# Reading an antibody interface with a FecR domain protein

The starting design is an antibody Fv that sits against a loop and the adjoining helix of a FecR domain-containing protein, mainly through its light chain. All structures and changes in binding described here are computed, and none is confirmed by experiment.

Target: MRGFSRTGLLTAAWSFLLIGLACAQPAANAGCTASPSAVSTQVWRCDNGITIVTENGARFELKDANRDGHIDSVELSSKALLIEVPKKPGGNPFKVLTPRAIAAVRGTKWAVDVADAKTSVFVADGRVGVTRRSRGRGVVLGPGEGVDVEATGRLIVKTWGQPRIDALMARLGQ

Starting design: VH: QVQLVQSGAEVKKPGASVKVSCKASGYTSYKQFANWVRQAPGQGLEWMGEIDLKSGRTYYDEKFQGRVTMTRDTSISTAYMELSRLRSDDTAVYYCARINSFFGGGEIYWGQGTTVTVSS VL: DIQMTQSPSFLSASVGDRVTITCRASQSIDDLLAWYQQKPEKAPKRLIYKASSLDSGVPSRFSGSGSGTEFTLTISSLQPEDFATYYCQQEFELPLTFGQGTKLEIK

Modelled complex:
Amino acid sequence: MRGFSRTGLLTAAWSFLLIGLACAQPAANAGCTASPSAVSTQVWRCDNGITIVTENGARFELKDANRDGHIDSVELSSKALLIEVPKKPGGNPFKVLTPRAIAAVRGTKWAVDVADAKTSVFVADGRVGVTRRSRGRGVVLGPGEGVDVEATGRLIVKTWGQPRIDALMARLGQ
Amino acid sequence: QVQLVQSGAEVKKPGASVKVSCKASGYTSYKQFANWVRQAPGQGLEWMGEIDLKSGRTYYDEKFQGRVTMTRDTSISTAYMELSRLRSDDTAVYYCARINSFFGGGEIYWGQGTTVTVSS
Amino acid sequence: DIQMTQSPSFLSASVGDRVTITCRASQSIDDLLAWYQQKPEKAPKRLIYKASSLDSGVPSRFSGSGSGTEFTLTISSLQPEDFATYYCQQEFELPLTFGQGTKLEIK
């Protein structure tokens, strides 16, 4: 995970106790700022309105692939994220990339969970397109639906049982 | 304490419909689902479907799709299951169960069951 | 749909015995499995959720284990009130499905 070095200026700033530095640099890490966590999760607020909750110990990288100063994707290598993407006319699609899958959205609330054998994607609100990193037909998920992306096999959309949803959301501080 | 009380036993002819009610008393969560499960005489438990009591959204097992309708009336804390075009093999005890996921995804409450007999 | 298969279908045992009932899922369901007890003419009662978590008020002689596709309910010392039918249920995806049941009778 390479993200922690990009926030070094903000994390070292107590020795600066510099009024101007704190005021002049509100954004970090692709335009996202971590908030203090009361529990084991971390909340990231981004200046384009995107909110990302990371599971404790998740390995991820926030990305600004088109270099406009705003987050447009996340690489998630392990564990889970919960993402809320604002419904915004003219906005670019937001993506999450995992070892097995690419998920792309506009205006959604959804979660991604990376385990050794699979990537799972679940949608609470909105619609999410999911494809394998390899080429092939994708699927579209709506509210209450999820997909498990394994090494091989077709992508099959299923409606998750409430206990499964609750278990994932509990890991994400919900 | 939450209690679920179901409507009384029903005797129906083939081709008819039955509507079973399930009323909750006591404190209930706004994040509850009502599940319907049936059990034919001498047989195991069979899940029929669920309804999200807040939104009214339903999911039915394919076996019952087109014959079952689940509804609710939140003003009286009551869930309903209606099964149409009854057949003799629909003779069973019909249970409602409500899951309170708001309190950590755990508590489950069962109604007492409603016997539906379908005979010619 | 996820098929749940219980073994055995019928079990005869004496008070004080240790009994074991198994449940196999047709695909991985993580740990999202519940165990139910049902006595004649009564609604089912949940004993265990998430494979191994004991429900409120359930005696400690009941325990559950397993994950993935193989799950076990154990009663460490059978009591007279434990003679009943036991069902597993997967809670991983809809439709939720039950095993066919294991009837536990006194020997």

Binder residues are marked HC (heavy chain) or LC (light chain), and unmarked residues belong to the target. Numbering is sequential along each chain.

In CDR-L3, LC F92 and LC L94 form backbone-to-backbone hydrogen bonds with target G161 and T159, respectively. LC L32, LC E91 and LC F92 cover the helix at P163 and R164, while salt bridges join LC E93 to K158 and LC D30 to K118. HC F33 rests on Q162, and HC Y59 on T159. Each mutant is made from the template, meaning the best design so far, and compared with it.

## Around target P163 and R164

Would you expect LC L32N with LC L94Q to help the binder engage the target? No, they are predicted to hinder it greatly. In the template, LC L32 lies against P163 and R164, and LC L94 against T159 and G161. The mutant cannot be placed reliably. Polar amides may be poor substitutes for leucine packing, though either substitution could be responsible.

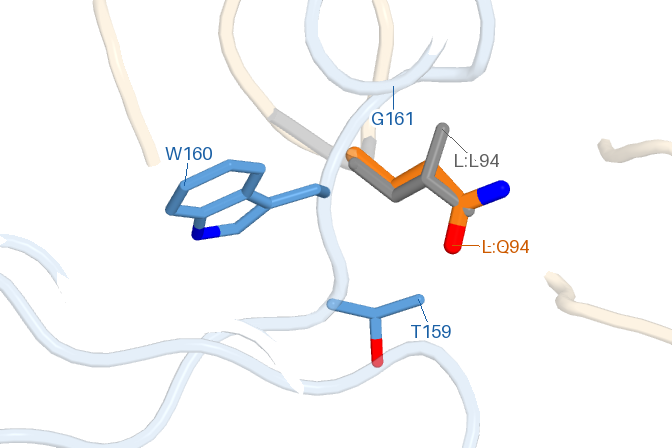
LC L94Q overlaid on the template's pose near target T159, W160 and G161, with the old side chain gray, the new one orange and target residues blue. Only one of the repeated predictions is pictured each time, with dashes for its possible hydrogen bonds; the description keeps to bonds found in a majority of the models.

Is the binder improved by HC S101T with LC E91D? It appears not; predicted binding is far worse. HC S101 in CDR-H3 only grazes Q162 and D166, while LC E91 leans on P163. No dependable pose emerges after the change. The shorter aspartate may fail to reach the proline, or threonine's extra methyl may crowd the helix.

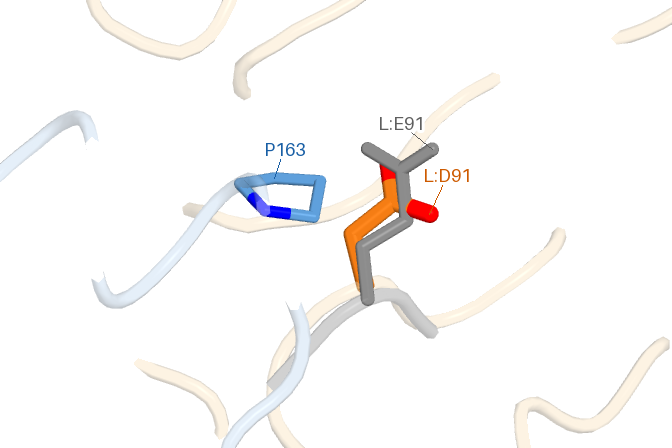
LC E91D beside target P163.

Does binding get worse or better with LC L32Y and LC E91Y? Much worse, according to the prediction. Both original side chains sit against P163, and the mutant's position is uncertain. There may be too little room for two bulky rings around this proline.

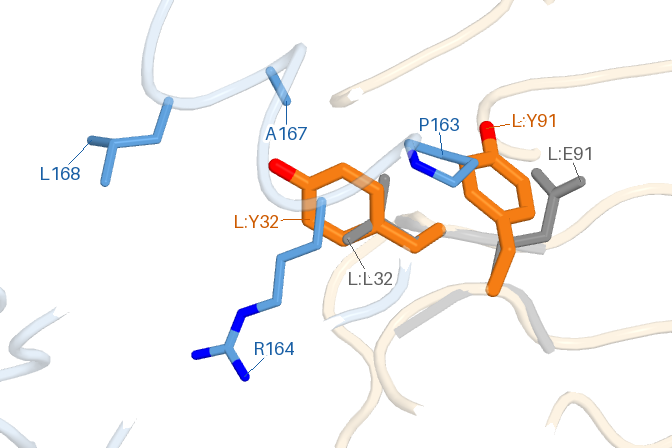
LC L32Y and LC E91Y overlaid on the template's pose near target P163, R164 and A167.

## Near target K118, K158 and R164

Should HC F102S with LC F92D help engagement? Yes, they are predicted to help. LC F92 lies against R164. The aspartate instead forms salt bridges with K158 and R164 and keeps the backbone bond to G161. HC position 102 goes from no consistent contact to brushing D166, while LC L32 loses its packing on P163. Matching the target's positive charges plausibly contributes, although the substitutions are not tested separately. Both enter the template.

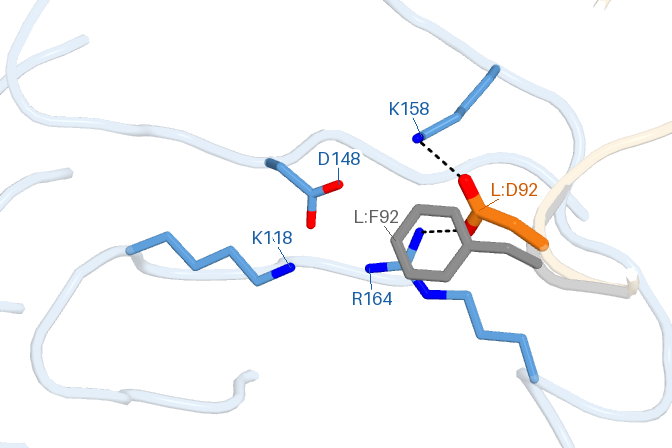
LC F92D among target K118, D148, K158 and R164.

Do HC K31T and LC D30M improve the binder? It appears not; modelled binding worsens sharply. HC K31 in CDR-H1 only skims Q162 and I165, whereas LC D30 in CDR-L1 pairs with K118. Neutral methionine cannot form that salt bridge, but with no trustworthy pose for the mutant, the cause remains open.

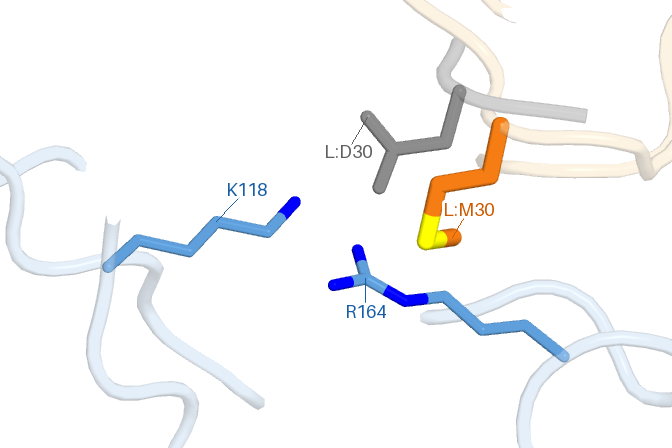
LC D30M near target K118 and R164.

Is binding worse or better with LC L32E and LC E93H? Far worse, the prediction suggests. In the template, LC L32 rests on R164, and LC E93 lies along K158 and pairs with its charge. The mutant has no convincing placement, so putting an acid near an arginine seems no guarantee of a gain. Lost leucine packing may be part of the cost.

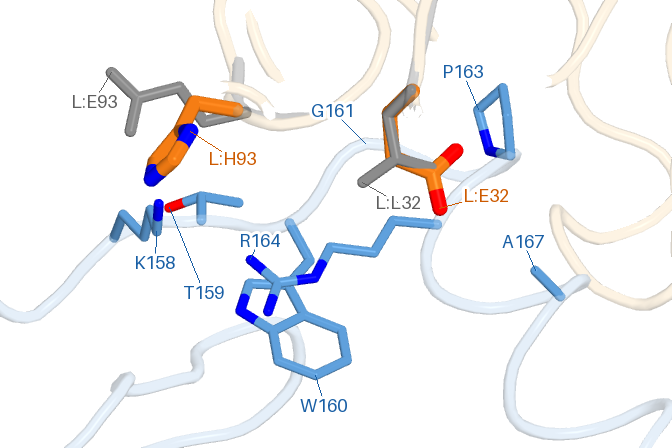
LC L32E and LC E93H overlaid on the template's pose near target K158, W160, P163 and R164.

Would you expect HC K31S with LC D92E to help? No, computed engagement is much poorer. HC K31 has only glancing contacts, while LC D92 bridges to K158 and R164. Glutamate keeps the charge, so its extra length may be the difficulty. However, the pose is unreliable, and a role for HC K31S cannot be excluded.

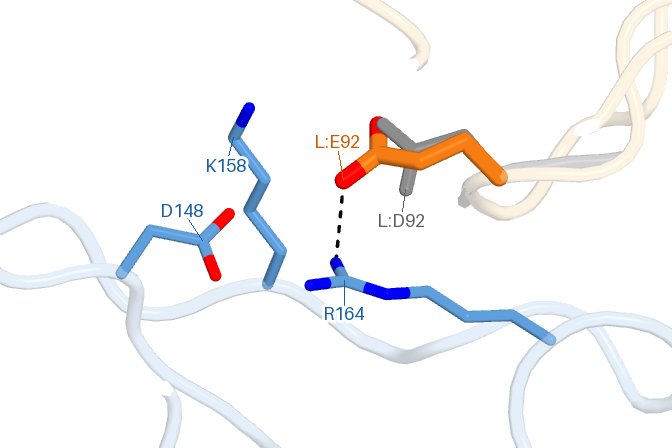
LC D92E near target D148, K158 and R164.

## Along the target loop and helix

Is the binder improved by HC G104R with LC L96T? It appears not; predicted binding falls steeply. HC G104 lightly touches D166 and A170, and LC L96 grazes G161. These faint contacts explain little, and the mutant has no clear pose. CDR-H3 may need glycine's small size or flexibility here.

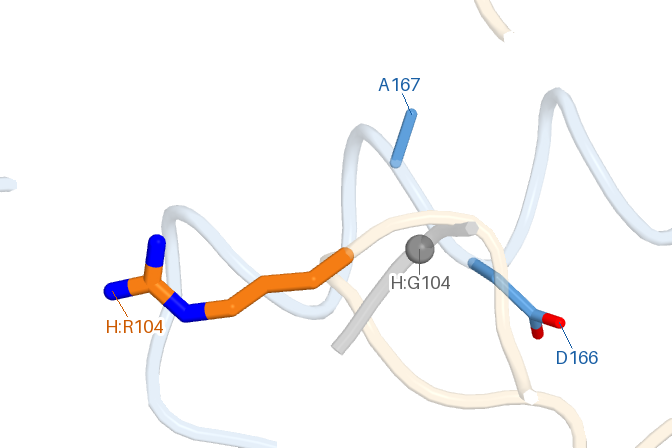
HC G104R overlaid on the template's pose near target D166 and A167.

Can you tell whether binding gets worse or better with LC E93L and LC L96Y? Better, as modelled. LC L93 gives up the salt bridge to K158 but packs against both that lysine and W160. Where LC L96 only grazes G161, the tyrosine rests on it and hydrogen-bonds to the backbone of Q162.

The pose shifts, and LC L32 regains P163. The salt bridge from LC D30 to K118 disappears, as does the packing of HC F103 on A170 and of LC L94 on G161. The new nonpolar contacts and hydrogen bond seem to outweigh these losses, and both substitutions join the template.

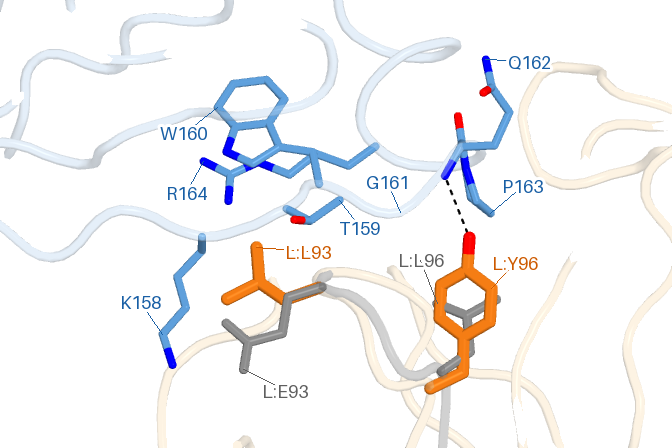
LC E93L and LC L96Y along target K158 to R164.

Should LC L32V with LC L93Q help engagement? No, they are expected to hinder it severely. The template's leucines cover P163 and R164 on the helix and K158 and W160 on the loop. The mutant cannot be positioned with confidence. Valine may be too short, and glutamine may suit the tryptophan's surface less well.

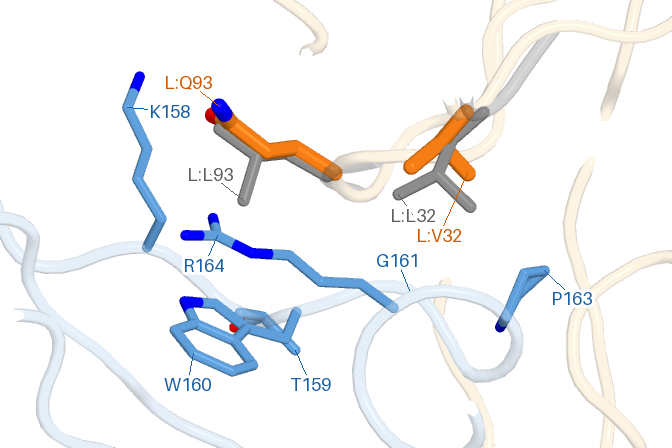
LC L32V and LC L93Q near target K158, W160, P163 and R164.

Do LC D92N and LC L94N improve the binder? It appears not; computed binding is much weaker. LC D92 pairs with R164, LC L94 lies on T159, and both bond to the loop's backbone. Asparagines could in principle keep those backbone bonds, yet no reliable pose results. The lost charge, the lost leucine surface or both may matter.

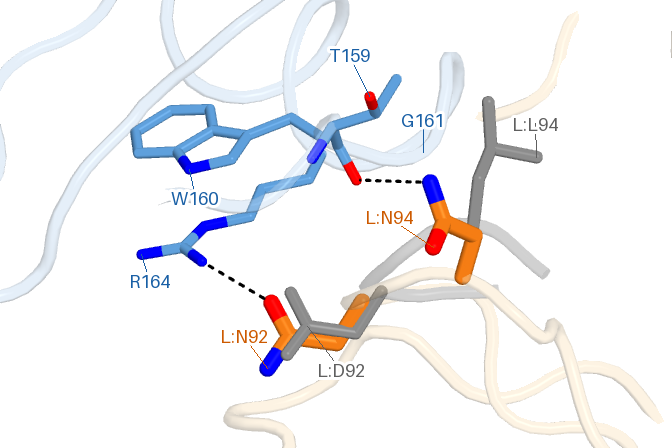
LC D92N and LC L94N near target T159, G161 and R164.

## Where CDR-H3 and CDR-L3 meet the target

Does binding get worse or better with HC S101T and LC L94T? It is predicted to get far worse. HC S101 brushes Q162 and D166, and LC L94 holds T159, but the mutant's contacts are uncertain. Threonine branches close to the backbone and may fit poorly at either site. Both positions also feature in earlier losses, so neither can be singled out.

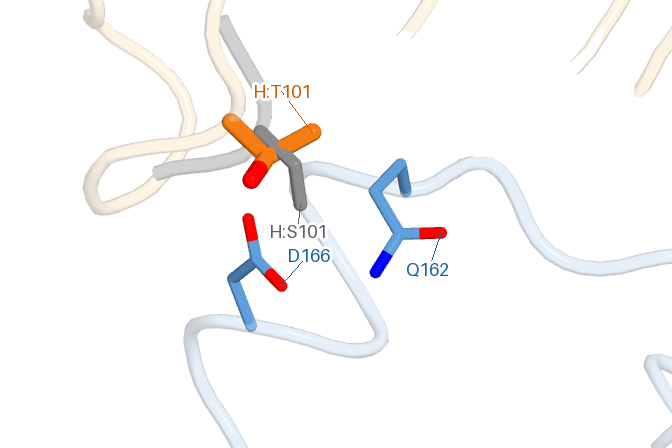
HC S101T overlaid on the template's pose near target Q162 and D166.

Would you expect HC I99W with LC D92F to help? Yes, modelled engagement improves. HC I99 makes no lasting target contact, whereas the larger tryptophan reaches P163. Restoring LC F92 gives up the salt bridge to R164 but keeps the packing there and the backbone bond to G161. HC F103 also regains A170. Aromatic rings often pack well on proline, which may explain the gain, though the tryptophan is not tested alone. Both substitutions enter the template.

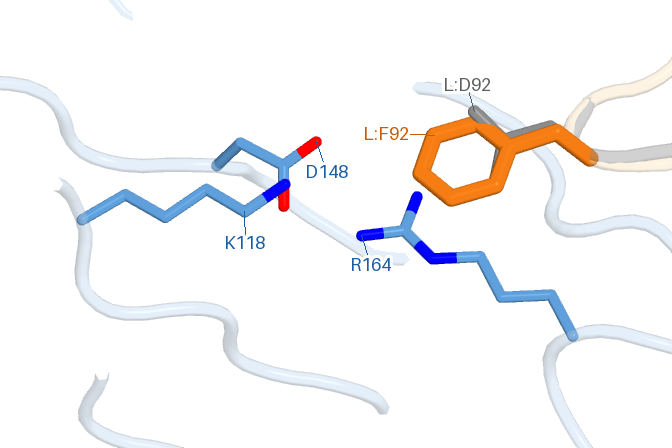
LC D92F near target K118, D148 and R164.

Is the binder improved by LC F92Y with LC Y96N? It appears not; predicted binding worsens. LC Y92 keeps the phenylalanine's contacts and adds hydrogen bonds to K118 and R164. HC W99 gains packing on Q162, and LC L94 on G161. LC N96, however, hardly reaches G161 and loses the bond to the Q162 backbone. That loss plausibly outweighs the additions, and the template is unchanged.

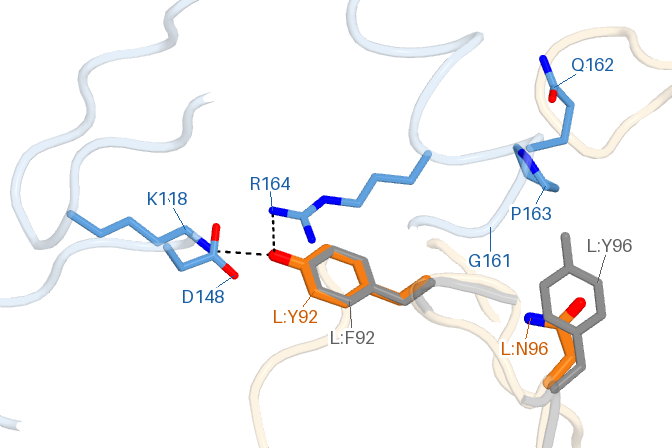
LC F92Y and LC Y96N near target K118, G161, Q162 and R164.

## The whole interface

The best design carries HC I99W, HC F102S, LC E93L and LC L96Y, with LC position 92 back at phenylalanine. It is predicted to bind far better than the start, through a confidently modelled interface.

Final design: VH: QVQLVQSGAEVKKPGASVKVSCKASGYTSYKQFANWVRQAPGQGLEWMGEIDLKSGRTYYDEKFQGRVTMTRDTSISTAYMELSRLRSDDTAVYYCARWNSSFGGGEIYWGQGTTVTVSS VL: DIQMTQSPSFLSASVGDRVTITCRASQSIDDLLAWYQQKPEKAPKRLIYKASSLDSGVPSRFSGSGSGTEFTLTISSLQPEDFATYYCQQEFLLPYTFGQGTKLEIK

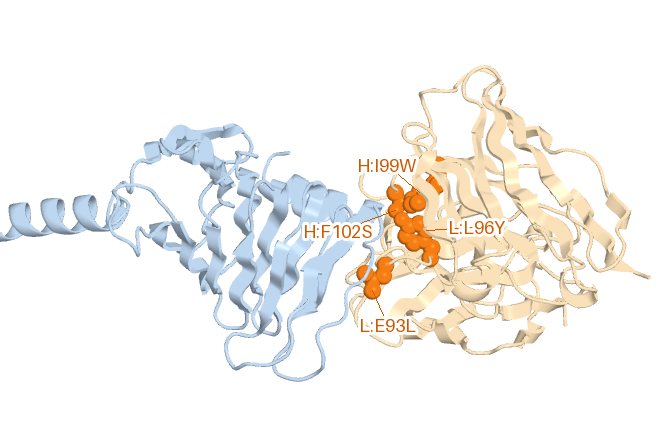
The final complex, with the target pale blue, the binder pale orange and side chains that differ from the start as orange spheres.

Because the substitutions come in pairs, preferences at single positions are inferences. Along the target loop, the predictions favor backbone bonds from LC positions 92 and 94, leucine at LC 93 against K158 and W160, and LC L94 and HC Y59 against T159. At LC 96 they favor tyrosine, which is long enough to bond to the Q162 backbone.

On the helix, they favor surrounding P163 with aromatic HC W99, aliphatic LC L32 and the long side chain of LC E91. HC F33 covers Q162, small HC S101 hydrogen-bonds to D166, and HC F103 lies across D166, A167 and A170. LC position 92 can meet R164 with either phenylalanine or aspartate.

The predictions disfavor pairs that replace LC L32 or LC E91, make LC 94 polar, put a small polar residue at LC 96, or enlarge HC S101 or HC G104. Overall, they favor close nonpolar packing and hydrogen bonds to the target's backbone, even at the cost of salt bridges.